# Side-chain changes in a nanobody against YoeB

A helical lysine stood out at this site on the putative mRNA interferase YoeB: the starting nanobody met it with both a salt bridge and backbone hydrogen bonds. All structures and binding effects here were computed, not measured, and may be mistaken.

Target sequence: MKVIFSEKAWKEYTLFQNNNDLRQLKKINKLITEIQRNGFSKGEGNPEPLKYQYSGCWSRRIDLENRLIYKLDDNQNLLILRCKGHYEEK

Starting nanobody: QLQLVESGGGLVQAGGSLRLSCTASGSTDLMGWFRQGPGKEREFVASIFVNLGLTYYVDSVKGRFTISRDNAKNTLYLQMNSLKSEDTAVYYCAAVPADSDDARWHWGKGTRVTVSS

In silico complex, binder last:
Amino acid sequence: MKVIFSEKAWKEYTLFQNNNDLRQLKKINKLITEIQRNGFSKGEGNPEPLKYQYSGCWSRRIDLENRLIYKLDDNQNLLILRCKGHYEEK
Amino acid sequence: QLQLVESGGGLVQAGGSLRLSCTASGSTDLMGWFRQGPGKEREFVASIFVNLGLTYYVDSVKGRFTISRDNAKNTLYLQMNSLKSEDTAVYYCAAVPADSDDARWHWGKGTRVTVSS
Repeated sequence: MKVIFSEKAWKEYTLFQNNNDLRQLKKINKLITEIQRNGFSKGEGNPEPLKYQYSGCWSRRIDLENRLIYKLDDNQNLLILRCKGHYEEK
Repeated sequence: QLQLVESGGGLVQAGGSLRLSCTASGSTDLMGWFRQGPGKEREFVASIFVNLGLTYYVDSVKGRFTISRDNAKNTLYLQMNSLKSEDTAVYYCAAVPADSDDARWHWGKGTRVTVSS
């Protein structure tokens, strides 16, 4: 399963890198590896299916302030949509 | 006690190429290269997520340097092409351990790269 970062997720990831936020980078790597290995619904970070405008996406906790938002794309790749901040289901 | 041993530094002409290697003694989540030029502070060069292979580079080396890893040998590489005199520095391998709460860079001793004109 390939992992693809959206443009927004990649900008968020590079903010962690530029700030030397190693704890968040380490957690992101671990969560993505777990999704590849164990699927979308099992593992660390309280995996949750999302609703409303994020229907089809999943969330995992990176830390108190940050969430990993992800989905399966049309080519069966793991698409990372967000990795910084919180989302609002509306 | 993650240990990192660099090799491959040396003297090279401008426009030339050099490949640095670093062997890690244990499991790592993140590996990278930093460098320290004469009279300068240590600066980030490139990093790789070990399991994903996802790479990130400082702008000054994009398109010229390639970070990669051989998982079987637990070895990190930096392929440096189109070298310039401003690339002259001590290059340090760096890594974040996988099997602990330690979220800090651990450092090798460095390997010297000198680019002559």

Numbering runs sequentially along each chain, not by an antibody scheme. Each candidate was compared with the baseline, meaning the best design so far.

1. The first mutation was W to R at position 105, in the binder's CDR3 loop, where tryptophan hydrogen-bonded to target N20 and lay against L22. Predicted binding was weaker. Arginine kept both contacts, but binder F49 lost target L25 and binder A103 lost target L22. The broad indole ring may have helped seat the surrounding interface.

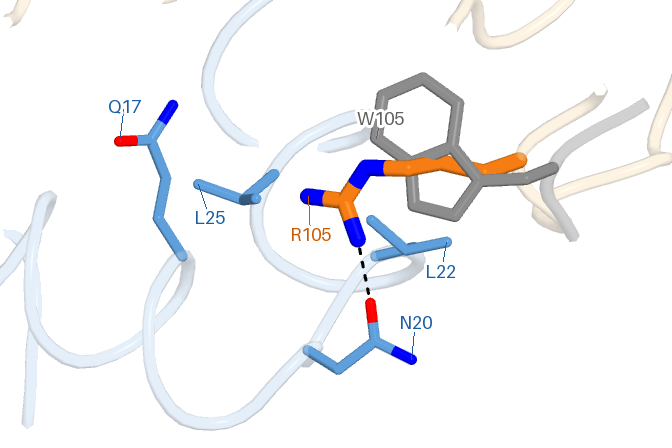
W to R at position 105, with the old side chain gray, the new one orange, and target Q17, N20, L22 and L25 blue. The close-ups each come from a single predicted structure, whose polar contacts are dashed; the text follows the consensus of the predictions, so the two can differ.

2. In CDR2, L to Y at position 52 replaced a leucine resting on target I32. The modelled interaction got much weaker, and no reliable pose emerged. Tyrosine was perhaps too long or polar for this aliphatic contact.

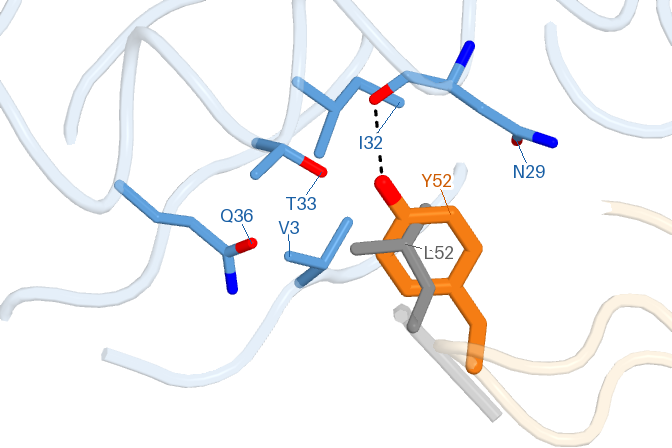
L to Y at position 52, near target N29, I32 and Q36.

3. S to N at position 47 enlarged a serine just before CDR2 that grazed target Q17. Predicted binding was about the same, so the baseline stayed. Asparagine hydrogen-bonded to Q17 while binder A103 lost target L22, and the two effects may have cancelled.

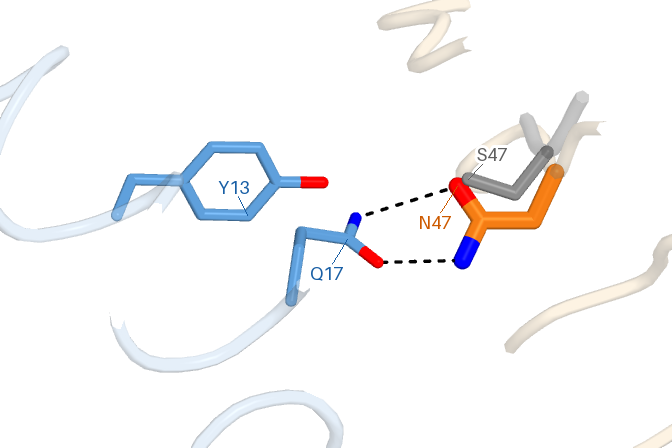
S to N at position 47, beside target Y13 and Q17.

4. N to L at position 51 changed a CDR2 residue in marginal contact with target N29 and T33. This was predicted to strengthen binding and became the baseline. Leucine settled against T33, although binder V96 lost target L22. A nonpolar side chain probably suited the threonine's methyl group better than an amide did.

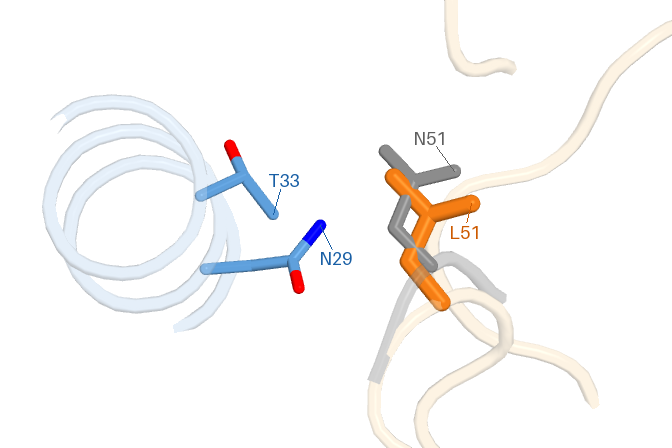
N to L at position 51, with target N29 and T33.

5. On this baseline, W to R at position 105 again replaced the tryptophan touching target N20 and L22. The result was a large predicted loss, with no dependable placement of the nanobody. Arginine can donate hydrogen bonds, but its flexible, charged chain was likely a poor substitute for a flat ring against leucine.

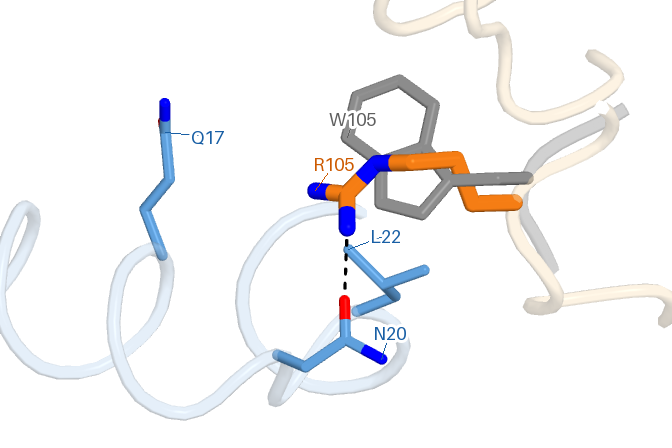
W to R at position 105, near target Q17, N20 and L22.

6. L to G at position 52 removed the side chain that met target I32. Predicted binding was far weaker, and the pose was uncertain. Together with the tyrosine result, this suggested a need for a medium-sized hydrophobic group, though glycine may also have loosened the loop.

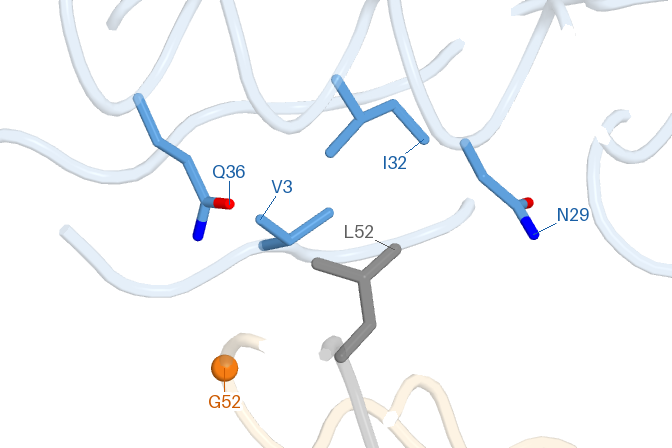
L to G at position 52, with target V3, N29, I32 and Q36.

7. P to W at position 97 altered a CDR3 proline whose backbone hydrogen-bonded to target K26. It was expected to reduce affinity sharply. The contacts did not explain this: the bond survived, and binder L30 and V96 gained packing with target L25 and L22, respectively. Proline's rigidity may have helped shape the loop.

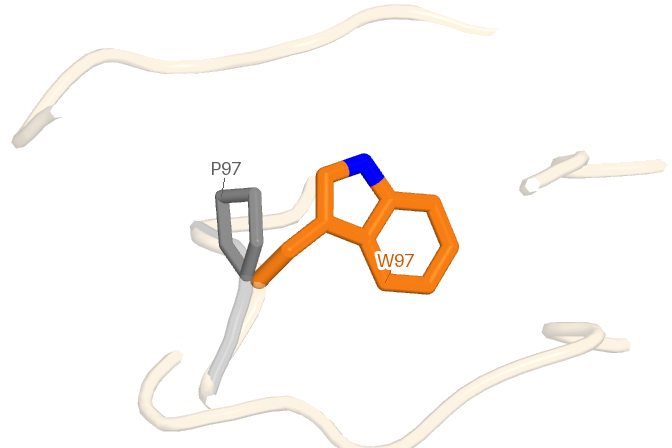
P to W at position 97, with no target residue close enough to draw.

8. F to Y at position 49 added a hydroxyl to a ring lying against target Y13, L25 and N29. The modelled interaction was essentially as strong as before, and the mutation was not kept. Tyrosine retained Y13 and N29 and hydrogen-bonded to the latter, but lost L25, apparently an even trade.

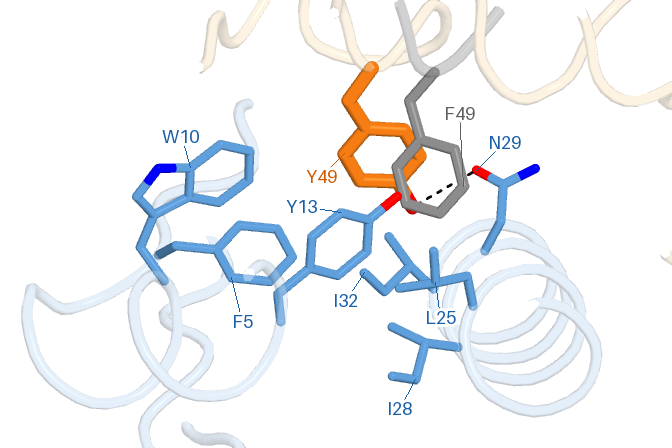
F to Y at position 49, among target residues including Y13, L25 and N29.

9. A to R at position 103 replaced a CDR3 alanine tucked against target L22 and R23. Predicted binding was much weaker, and no trustworthy pose was found. A long cationic side chain could have crowded the helix and repelled R23.

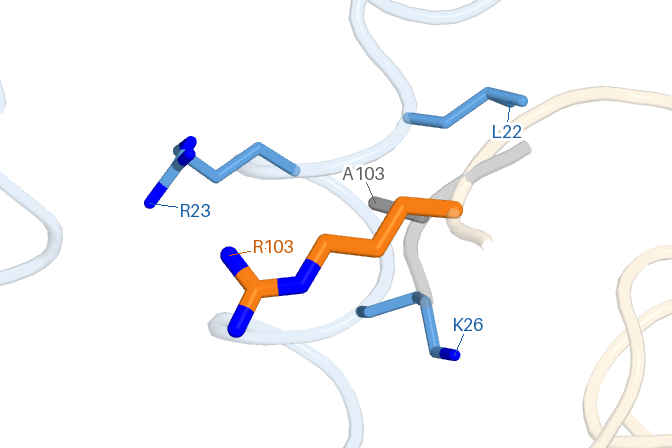
A to R at position 103, facing target L22, R23 and K26.

10. A to G at position 103 took away the methyl group from that same contact with target L22 and R23. A large predicted loss followed, leaving the binding geometry unresolved. The methyl probably filled a small space, and alanine also restrains the backbone more than glycine does.

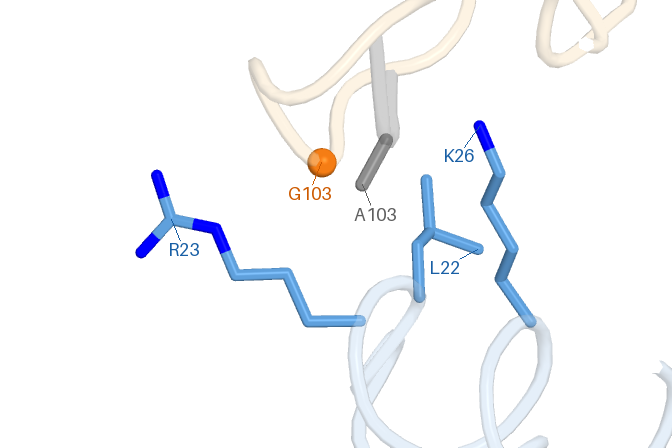
A to G at position 103, beside target L22, R23 and K26.

11. A to V at position 103 put a branched side chain where alanine touched target L22 and R23. The modelled interaction got far weaker. Valine kept only R23, although binder V96 regained target L22 and the backbone of binder D102 bonded to target K26. All three substitutions pointed to a fit sized for alanine.

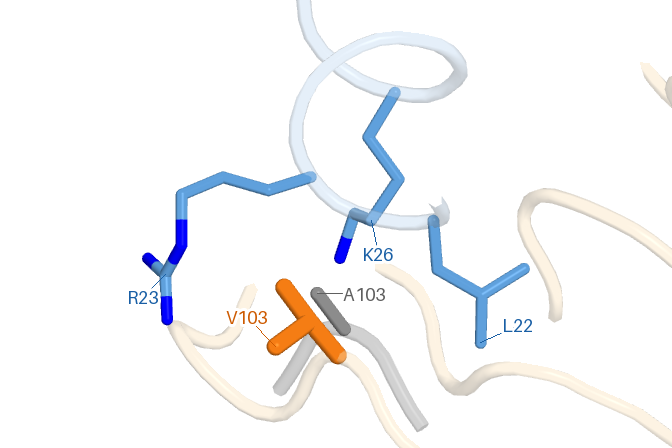
A to V at position 103, with target L22, R23 and K26.

12. W to L at position 105 exchanged the ring that bonded to target N20 and covered L22 for an aliphatic group. This was predicted to weaken binding greatly, and the complex could not be modelled with confidence. Since arginine had also fared poorly, the position seemed to need tryptophan's combination of a broad surface and a hydrogen-bond donor.

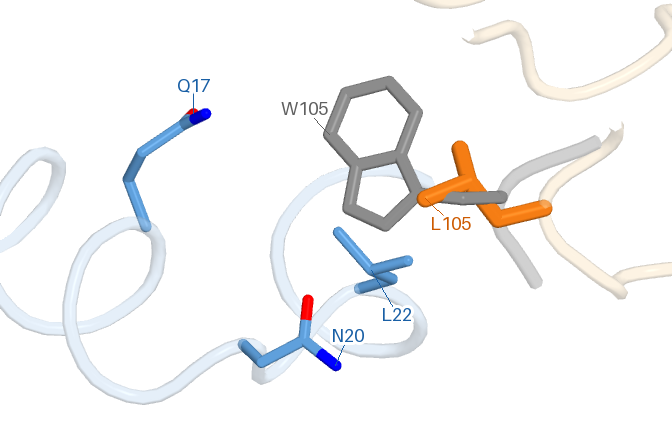
W to L at position 105, laid onto the earlier design's pose beside target Q17, N20 and L22.

13. A to L at position 98 enlarged a CDR3 residue that only brushed target K26. Predicted binding was stronger, and this candidate became the baseline. Leucine itself still hardly reached K26, but binder D29 now packed against target N29, and binder L52 against target V3. The benefit may have been indirect, through a shift in how the loops sat.

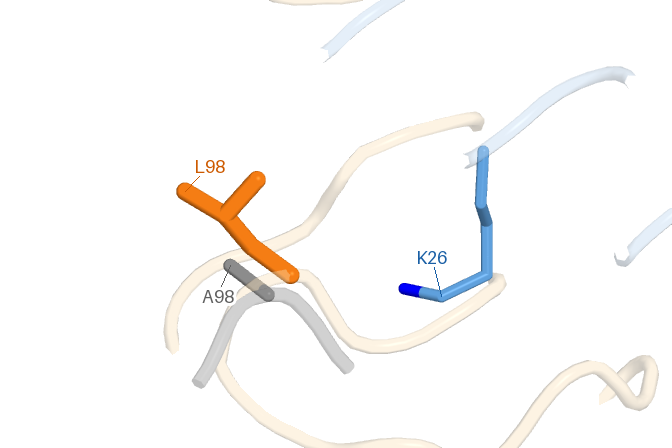
A to L at position 98, near target K26.

14. R to T at position 104 removed a positive charge from a residue at the edge of target L22. Expected affinity hardly moved, and arginine stayed. Threonine was just as peripheral, which probably explained the tolerance, although binder L51 recovered packing with target T33.

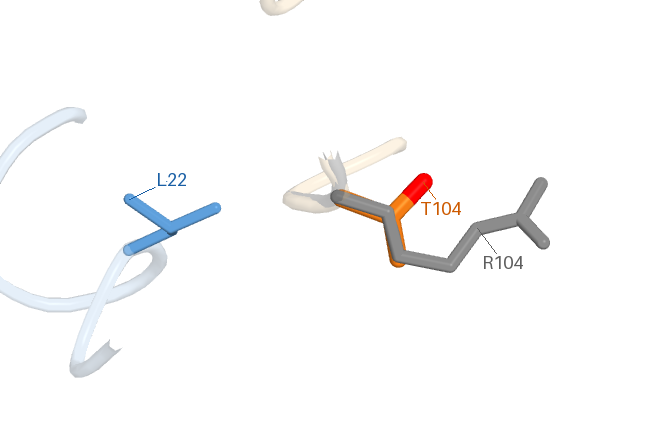
R to T at position 104, next to target L22.

15. V to Q at position 96 replaced a CDR3 valine leaning on target K26. The predicted loss was large, and no pose was convincing. Lysine has a long hydrocarbon stem, which compact valine plausibly matched better than a longer, polar glutamine.

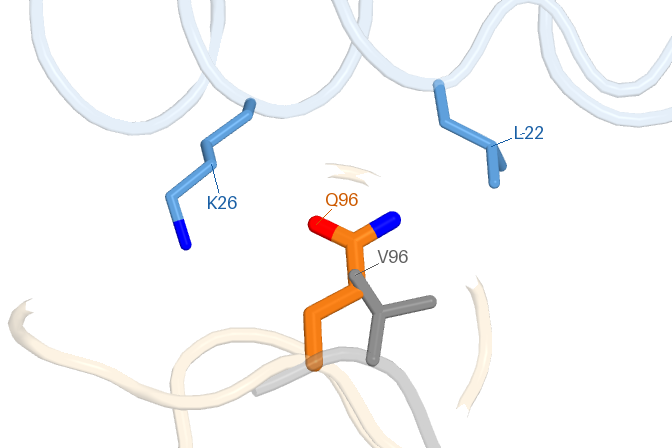
V to Q at position 96, with target L22 and K26.

16. S to T at position 100 added a methyl to a residue whose backbone hydrogen-bonded to target K26. Predicted binding was about level, so the baseline held. Threonine only skimmed K26, suggesting that this particular bond was dispensable.

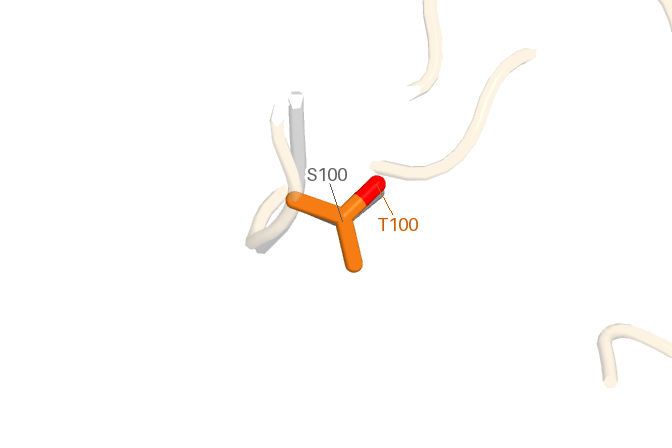
S to T at position 100, with no target residue near enough to show.

17. F to T at position 49 replaced a ring that, in the current baseline, made only faint contact with target Y13. The mutation was expected to enhance affinity and was kept. Threonine lightly touched target Y13 and N29, binder L52 gained packing with N29, and the backbone of binder D102 bonded to target K26. Meanwhile, binder D29 lost its salt bridge to K26, and L52 lost target V3. Removing an underused ring may have let the loops settle differently.

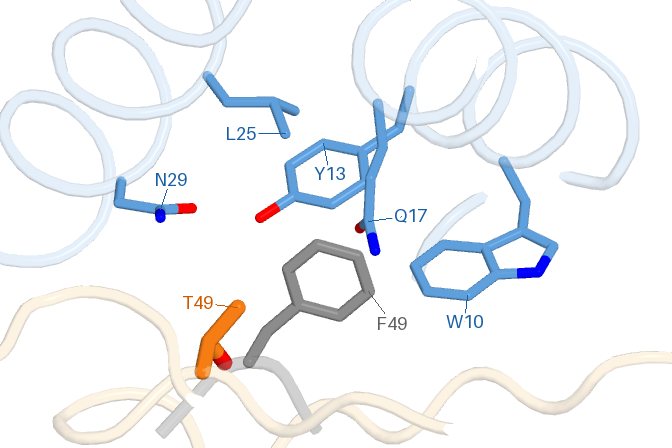
F to T at position 49, near target Y13, L25 and N29.

The best design came from candidate 17 and combined N to L at position 51, A to L at position 98 and F to T at position 49. Its predicted binding was far stronger than the start's, and its interface was modelled with confidence.

Final nanobody: QLQLVESGGGLVQAGGSLRLSCTASGSTDLMGWFRQGPGKEREFVASITVLLGLTYYVDSVKGRFTISRDNAKNTLYLQMNSLKSEDTAVYYCAAVPLDSDDARWHWGKGTRVTVSS

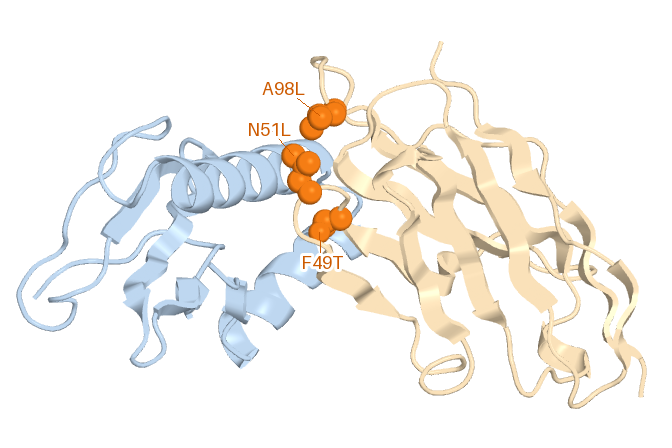
The final complex, with the target pale blue, the binder pale orange and the side chains changed from the start as orange spheres.

Overall, the predictions favored a CDR3 fitted closely to the target stretch from N20 to K26. That meant tryptophan at binder position 105 for target N20 and L22, alanine at 103 against L22 and R23, and compact valine at 96 against K26. The backbones of binder P97, S100 and D102 hydrogen-bonded to that lysine, while the starting salt bridge was not required.

Across the rest of the site, the favored design placed a medium-sized hydrophobe, binder L52, against target N29 and I32. Binder L54 covered target F5 and W10, and binder Y56 met target W10, T14 and N18, though neither was varied. Binder D29 and S47 supplied hydrogen bonds to target N29 and Q17, respectively.

The predicted gains came at lightly engaged binder positions, with leucine at 51 and 98 and the smaller threonine at 49. The predictions argued against resizing binder A103 or L52, putting a long polar residue at 96, exchanging P97 for a bulky ring, or giving up the indole at 105.